Computed effects of binder mutations at the interface with the DMP19 C-terminal domain-containing protein

The target is the DNA mimic protein DMP19 C-terminal domain-containing protein from Eubacteriales, and the binder is a 76-residue minibinder.

Target sequence: MDKKIKAMLDEEWDNEELFYNISDYCIDKEIKDGYEKLDENEKHFFAIGKLLMEVNNGGFDQYFLNTEGEYIRDTLHFLNLIGETEFSKLFSKAVNIFESDKTDDEKDDAFCELDDEFYELESSAYENLYDKCISYIKEQVK

Starting binder sequence, the first reference: LSKIYSNDDNVLFIAHRIQRIVEKQDPDNPDPDDLAILAELVARGRKLYDAGEIKNAGQAERLAALIAIGEELLAQ

Predicted starting complex, target first:
């Protein structure tokens, strides 16, 4: 595991702060070194970090515009791996819209509904997502 | 933080960083290095908020509240 990530995990921060620090580092590492240079755990935190930042800022439309669907498999895999069933179901719906033959206007309308569901799910489960992500990566240090 | 991060213009990143700086300040003896970073984050946050393009309205409101707190601290 990357030395900087290990050092972050030893700091006395809450799981929200740890998640943001690690995900920011992984996103910066992807920019510098490319996605294929990330290890498996770094890819997980990159994928969730991209999802959260893009959807909160500009919705699923912005997320798919900027990522072009490149991280769908890893995002679904990790959400299921950490037991985030409701986020995984919601993301799957957004993937189905992205991959559909709908017109751009139809996709935009459908994404707006899923954006609102995403924001509601975040507000009800936000601490749980961070806790699960951090618990997972802490188990990988062993 | 003089480095450009990929999240520099993102609602979650700016709000989170403002909150952490504000929460760690001693009101009688603020850290000047932290205040310099806070000033930059507040300026970027105002630009992002004023553009009116943040889709999650709750996160936009959180950012605005944190900007106001940061501006109050900087005005001391």
């Amino acid at each position: 595991m990357d030395k900087k990530i290990k050092a972050m995990l030893d700091e006395e921060w809450d799981n929200e702060e740890l998640f943001y620090n690690i995900s920011d580092y992984c996103i910066d590492k992807e920019i510098k070194d490319g996605y294929e240079k990330l290890d498996e755990n770094e890819k997980h935190f990159f994928a969730i970090g991209k999802l959260l930042m893009e959807v909160n800022n500009g919705g699923f439309d912005q997320y798919f515009l900027n990522t072009e669907g490149e991280y769908i498999r890893d995002t679904l895999h990790f959400l299921n791996l950490i037991g985030e069933t409701e986020f995984s179901k919601l993301f799957s719906k957004a993937v189905n819209i992205f991959e559909s033959d709908k017109t751009d206007d139809e996709k935009d309308d459908a994404f707006c509904e899923l954006d609102d569901e995403f924001y509601e799910l975040e507000s009800s489960a936000y601490e749980n997502l961070y806790d699960k992500c951090i618990s997972y990566i802490k188990e990988q240090v062993k | 933080l003089s480095k450009i991060y990929s999240n520099d213009d993102n609602v979650l990143f700016i709000a989170h960083r403002i909150q952490r700086i504000v929460e760690k300040q001693d009101p009688d003896n603020p850290d000047p290095d932290d205040l310099a970073i806070l000033a930059e984050l507040v300026a970027r946050g105002r630009k992002l908020y004023d553009a009116g393009e943040i889709k999650n309205a709750g996160q936009a409101e959180r950012l605005a509240a944190l900007i106001a707190i940061g501006e109050e601290l900087l005005a001391q």

Every structure and every binding effect described here is computed, not measured, and any of them may be mistaken.

Round 1 combines four binder mutations: N10H in a loop, and V11W, H16M and R20T in helix 1. In simulations of the complex with the target, the N10H, V11W, H16M, R20T variant binds far less favorably than the reference. In the reference, binder N10 hydrogen-bonds through its side chain to the backbone of target M53, and V11 lies against target N56 and N57. H16 rests on target Y20, while R20 covers target W13 and forms a salt bridge with E17. The model cannot place the variant with confidence, so no replacement contacts can be read. Tryptophan may simply be too large for the site filled by valine, but the four changes are not separated. The reference stays as it was.

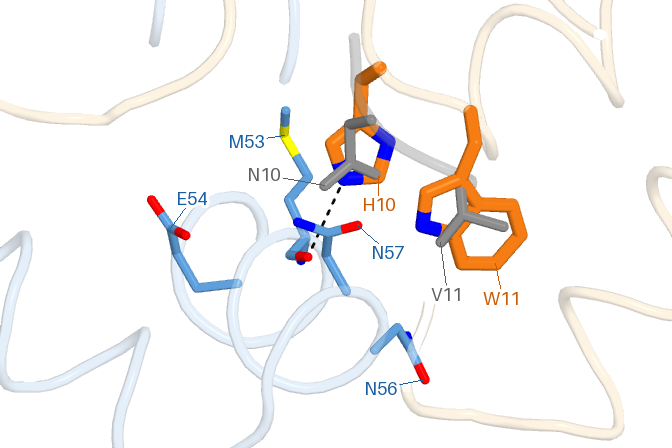
Close-up of N10H and V11W, with the old side chains in gray, the new ones in orange and target residues M53, E54, N56 and N57 in blue. Only one of the repeated predictions is pictured each time, with dashes for its possible hydrogen bonds; the text counts only contacts that most of the models share.

Round 2 tests N10W alone, in the loop just before helix 1. Following N10W, the binder–target complex shows strongly impaired binding in the prediction. The asparagine it replaces bonds to the backbone of target M53 and touches the side chains of M53 and N57. With tryptophan, the predicted position of the binder becomes unreliable. A likely reason is that a bulky aromatic ring cannot stand in for a small amide here. The mutation is dropped.

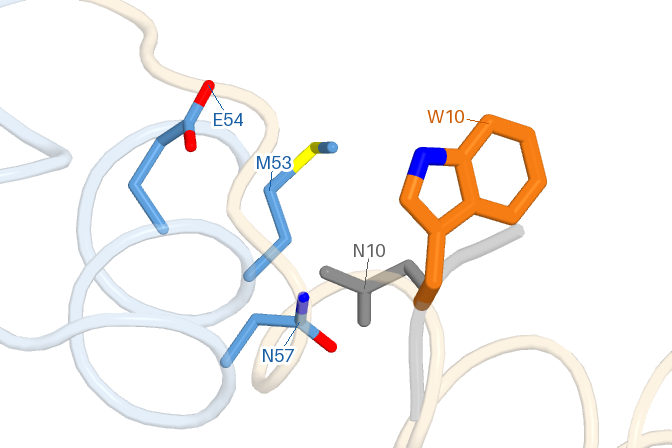
Close-up of N10W, the variant laid onto the earlier design's pose, with target residues M53, E54 and N57.

Round 3 makes N56R, in the loop that precedes helix 3 of the binder. Flag on N56R: a large affinity loss is predicted. Binder N56 sits opposite the target's own N56. The two residues pair backbone to backbone, the binder's asparagine adds a further hydrogen bond, and it also contacts target Y119. No dependable arrangement is predicted for the arginine variant. The long, charged side chain probably fits poorly where a compact amide meets another amide. The reference does not change.

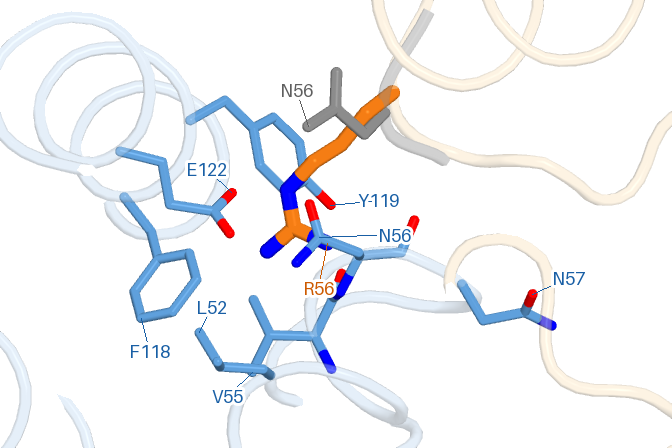
Close-up of N56R, the variant laid onto the earlier design's pose, with target residues L52, V55, N56, N57, F118, Y119 and E122.

Round 4 makes K55I, one position earlier in the same loop. K55I makes binding much weaker, according to the model. Binder K55 pairs backbone to backbone with target N57, lies along G58 and Y119, and forms a salt bridge with D115. The isoleucine variant has no trustworthy predicted pose. Isoleucine has no polar group to offer the acidic D115, which plausibly accounts for part of the loss. K55 is kept.

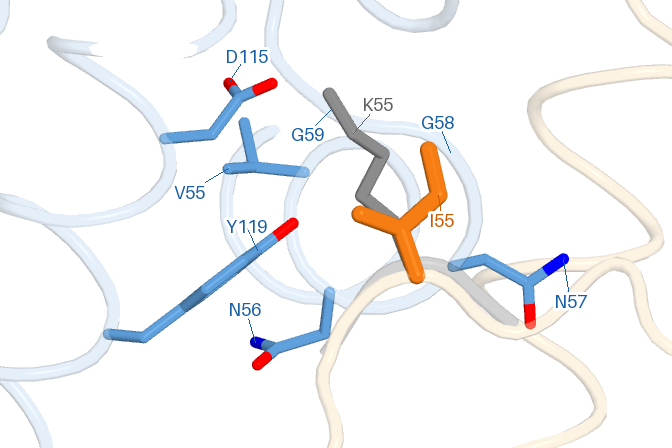
Close-up of K55I, the variant laid onto the earlier design's pose, with target residues V55, N56, N57, G58, G59, D115 and Y119.

Round 5 makes F13M, near the start of helix 1. Under F13M, the predicted affinity of this binder moves upward. In the reference, binder F13 touches only target D24. M13 keeps that contact and also reaches target M53, while binder R20 gains a hydrogen bond to target N21. The flexible, unbranched methionine may settle against M53 more easily than the rigid phenylalanine ring. F13M is carried forward, and the design containing it is the new reference.

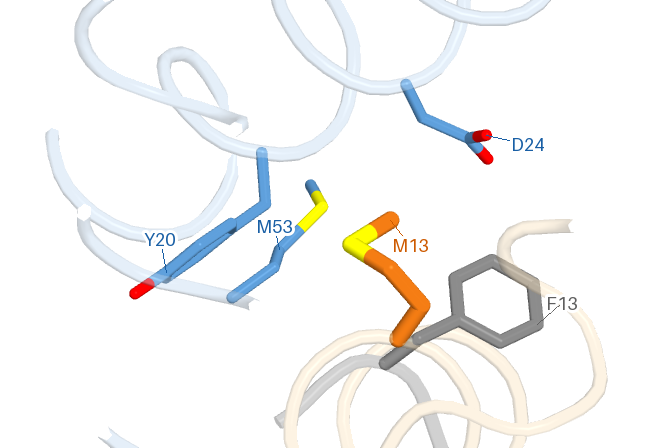
Close-up of F13M, with target residues Y20, D24 and M53.

Round 6 makes N10W again, now in the background that contains M13. If N10W is made, the binder is expected to bind the target far worse. Binder N10 still holds the backbone of target M53 and rests on M53 and N57 in this reference, and the tryptophan variant again lacks a confident placement. The new neighbor at position 13 does not make room for the large ring, which agrees with the size argument. N10 remains.

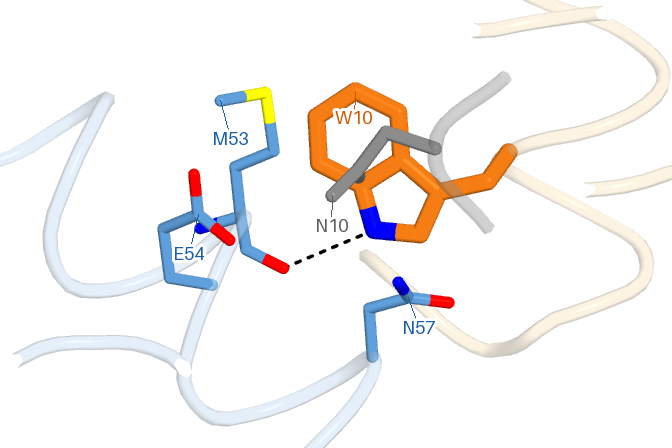
Close-up of N10W, with target residues M53, E54 and N57.

Round 7 makes V11A, at the start of helix 1. In simulations of the complex with the target, the V11A variant binds far less favorably than the reference. V11 fills the space against target N56 and N57, and its backbone hydrogen-bonds to N57. The model no longer settles on a pose once alanine is there. Alanine has less surface to bury, so lost packing is a reasonable inference, although the size of the effect is surprising for so small a change. V11 is retained.

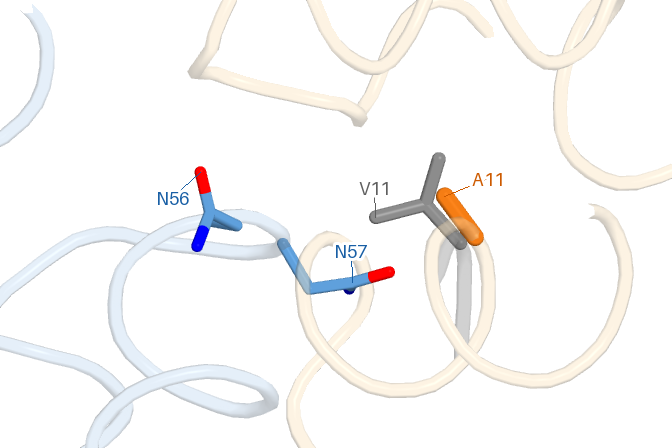
Close-up of V11A, the variant laid onto the earlier design's pose, with target residues N56 and N57.

Round 8 combines N10Q in the loop, R17K and E23T in helix 1, and K55M in the later loop. Following these four mutations, the binder–target complex shows strongly impaired binding in the prediction. Beyond the contacts of N10 and K55 already described, the reference has a salt bridge from binder R17 to target D24, and binder E23 sits unfavorably close to target E17, which carries the same charge. None of the new contacts can be read with confidence. K55M removes the polar group facing D115, as K55I does, but the loss cannot be assigned to any single change. All four are discarded.

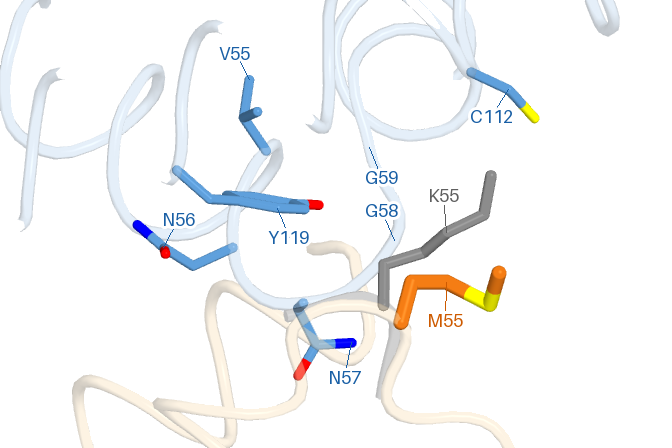
Close-up of K55M, the variant laid onto the earlier design's pose, with target residues V55, N56, N57, G58, G59, C112 and Y119.

Round 9 makes I54S, in the loop beside K55. Flag on I54S: a large affinity loss is predicted. Binder I54 makes only slight contact with target N56 and N57, and the serine variant yields no reliable pose. Contacts this small do not explain so large an effect. I54 stays.

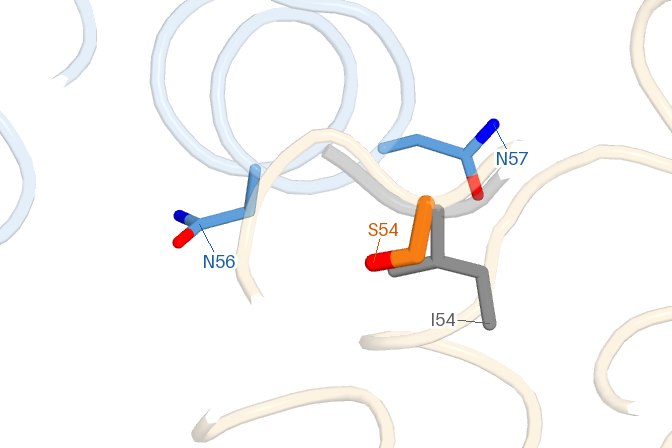
Close-up of I54S, the variant laid onto the earlier design's pose, with target residues N56 and N57.

Round 10 makes N10D, which keeps the size of the side chain but gives it a negative charge. N10D makes binding much weaker, according to the model. The hydrogen bond to the backbone of target M53 and the contacts with M53 and N57 disappear. The binder takes up a different pose, in which D10 lies near target E30. Two negative charges close together repel, a plausible reason for this arrangement to score poorly. N10 is kept once more.

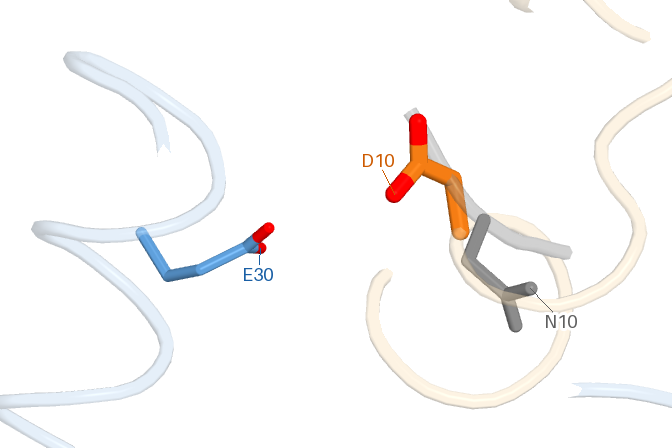
Close-up of N10D, the old binder laid onto the new pose, with target residue E30.

Round 11 makes L12V, in helix 1. Under L12V, the predicted affinity of this binder moves upward. Binder L12 rests on target Y20, L52 and N56. V12 keeps Y20 and N56 and exchanges L52 for M53, while neighboring V11 loses its contact with target N56. The contacts are traded more than gained, so they do not clearly explain the improvement. L12V joins F13M in the new reference.

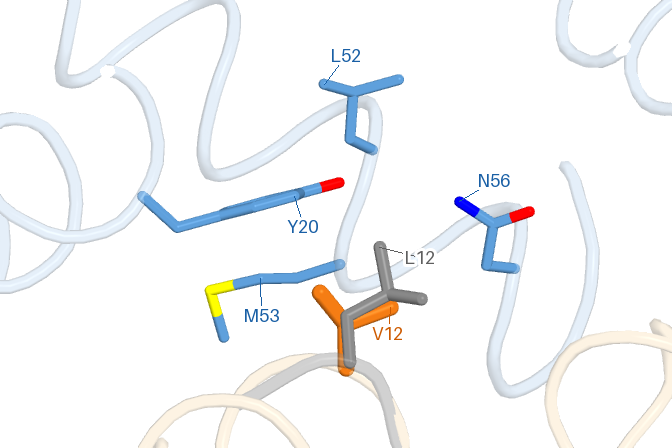
Close-up of L12V, with target residues Y20, L52, M53 and N56.

Round 12 combines H16V and R20M in helix 1 with E53K and K55N in the later loop. If these four mutations are made, the binder is expected to bind the target better. Binder H16 touches target E17 and Y20 and hydrogen-bonds to N21. V16 gives up that bond but spreads over E16, E17 and Y20. R20 has only slight contact with W13 and N21, whereas M20 lies firmly against W13 and E17. Position 53 grazes target N57 before and after. N55 keeps the backbone pairing with N57 and the contact with G58, and replaces the salt bridge to D115 with hydrogen bonds to D115 and Y119. Elsewhere, V11 regains target N56, R17 gains a hydrogen bond to N21, and N7 loses M53. Greater nonpolar contact along helix 1 may contribute, but no single mutation can be credited. All four are carried forward into the new reference.

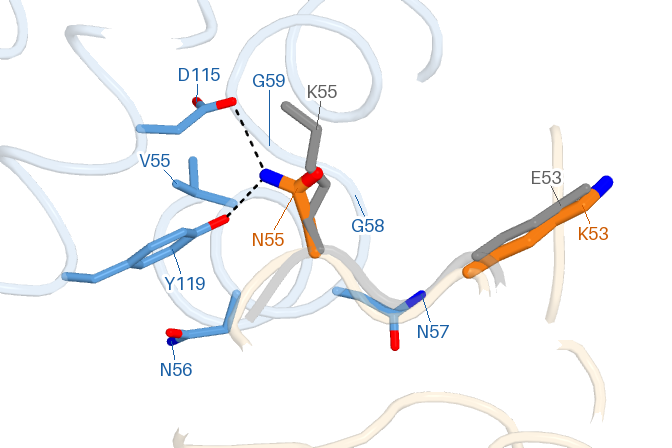
Close-up of K55N and E53K, with target residues V55, N56, N57, G58, G59, D115 and Y119.

Round 13 makes N7V, in the loop ahead of helix 1. In simulations of the complex with the target, the N7V variant binds about as favorably as the reference. Binder N7 only skims target I27 and M53, and V7 has no lasting contact at all. The hydrogen bond from binder R17 to target N21 is also lost. With so little resting on position 7, a near-neutral result is unsurprising. The reference is unchanged.

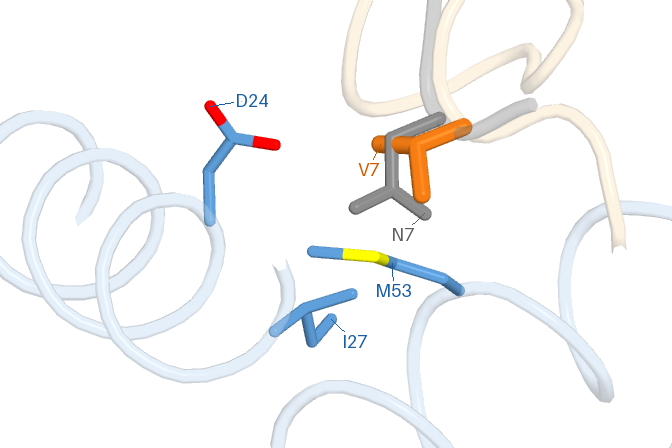
Close-up of N7V, with target residues D24, I27 and M53.

Round 14 combines L1P at the binder's first residue, V12M and E23K in helix 1, and R62Q in helix 3. Following these four mutations, the binder–target complex shows impaired binding in the prediction. Position 1 touches nothing on the target in either form. M12 keeps target Y20 but loses M53 and N56. K23 replaces a like-charge clash near D14 and E17 with a salt bridge to E17, and N55 gains contact with Y119. Q62, being uncharged, cannot keep the salt bridge between R62 and target E16. The losses at 12 and 62 may outweigh the gains, though the round does not separate them. None of the four is kept.

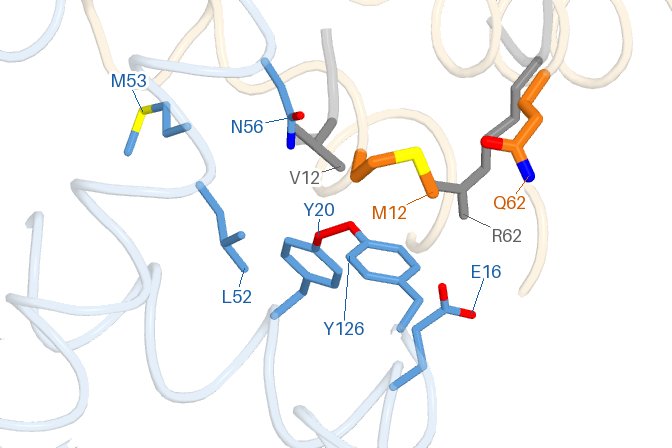
Close-up of V12M and R62Q, with target residues E16, Y20, L52, M53, N56 and Y126.

Round 15 makes N7K. Flag on N7K: a probable no-op for affinity, as the model sees it. Where N7 barely meets target I27 and M53, K7 lies against D24 and I27 and forms salt bridges with D24 and D28. The contacts alone would suggest a gain, and they do not explain why none is predicted. N7 remains in the reference.

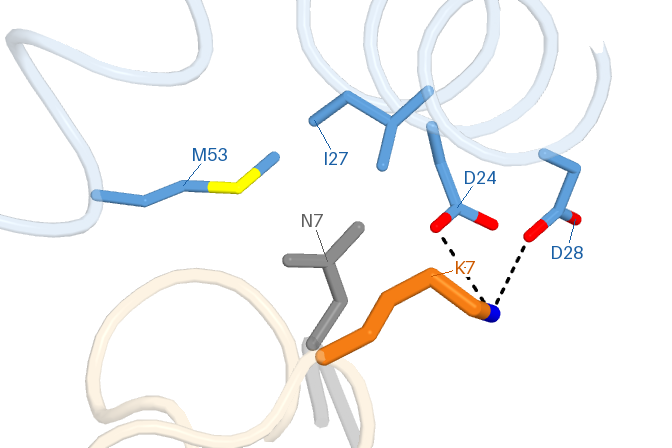
Close-up of N7K, with target residues D24, I27, D28 and M53.

Round 16 makes N56D, in the loop before helix 3. N56D makes binding much weaker, according to the model. The reference residue still pairs with target N56 through backbone and further hydrogen bonding, and touches Y119. The aspartate variant has no pose that can be trusted. Aspartate matches asparagine in size but lacks its amide, as arginine does, so the amide itself probably matters here. N56 is retained.

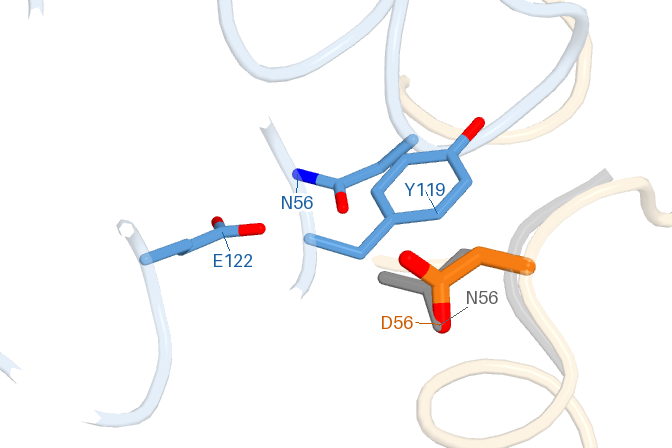
Close-up of N56D, the variant laid onto the earlier design's pose, with target residues N56, Y119 and E122.

Round 17 combines V11N, M13R, M20K and E23H, all in helix 1. Under these four mutations, the predicted affinity of this binder moves sharply downward. The binder shifts on the target. N11 retains a hydrogen bond to target N57 but not V11's packing against N56 and N57. R13 gains salt bridges with D24 and D28, a hydrogen bond to the backbone of D24, and contact with I27 and M53, but loses Y20. K20 has only slight contact with W13 and N21, while H23 rests on W13. V12 loses N56, and V16 exchanges E16 and E17 for N21. N7 gains a contact with I31 and a hydrogen bond to K50. The new charge pairs may not repay the lost nonpolar packing, but the four effects remain entangled. The reference stands.

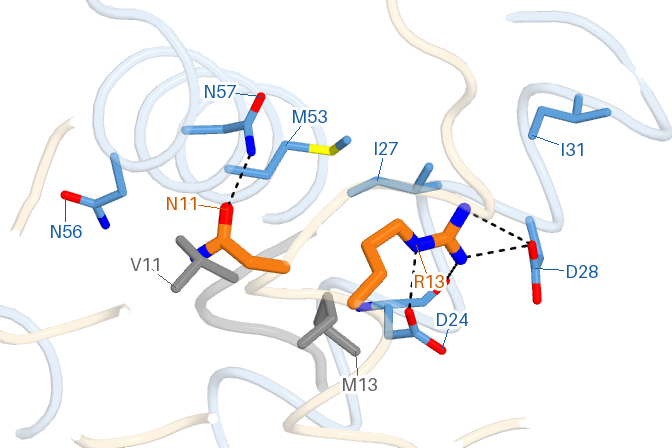
Close-up of M13R and V11N, with target residues D24, I27, D28, I31, M53, N56 and N57.

The overall best design is therefore the reference set in round 12, which carries L12V, F13M, H16V, R20M, E53K and K55N. It is predicted to bind far better than the starting design, with a confidently modelled interface.

Final binder sequence: LSKIYSNDDNVVMIAVRIQMIVEKQDPDNPDPDDLAILAELVARGRKLYDAGKINNAGQAERLAALIAIGEELLAQ

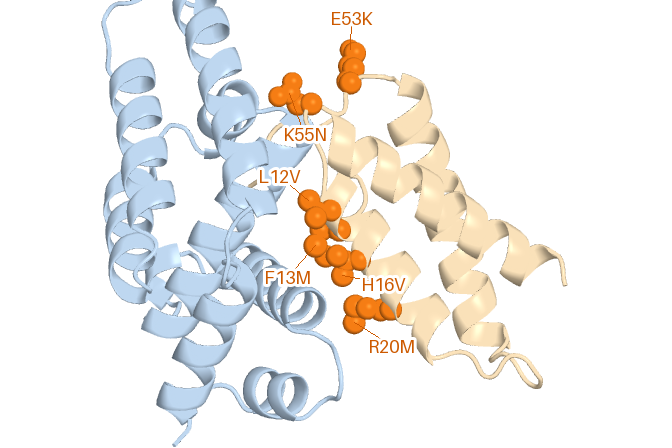
The whole final complex, with the target in pale blue, the binder in pale orange and the side chains that differ from the start as orange spheres.

Taken together, the predictions favor a binder that presents a mostly nonpolar helix face to this target, flanked by two loops with precisely placed polar groups. At position 10, a small, neutral asparagine reaches the backbone of target M53; tryptophan and aspartate are each predicted to be costly there. Position 11 favors valine against target N56 and N57, since alanine alone is too little, and tryptophan and asparagine appear only in combinations that fail. Position 12 favors valine over leucine, and position 13 favors methionine over phenylalanine. Valine at 16 and methionine at 20 suit the surface around W13, E17 and Y20, although their benefit is known only as part of a group.

In the later loop, position 55 favors a side chain with a polar group for D115. Lysine and asparagine both provide one, isoleucine does not, and asparagine's advantage is not isolated. Position 56 favors asparagine facing the target's own N56, and neither a positive nor a negative replacement is tolerated. Isoleucine at 54 is worth keeping even though its contacts do not show why. Arginines at 17 and 62 offer salt bridges to target D24 and E16, but their individual value is untested.

The target's site is rich in acidic residues, so negative charge is best kept away from it. Adding positive charge is no guarantee of a gain, however: lysine at position 7 forms new salt bridges without any predicted benefit. The predictions favor preserving the snug nonpolar and amide contacts first, and treating extra charge pairs as secondary.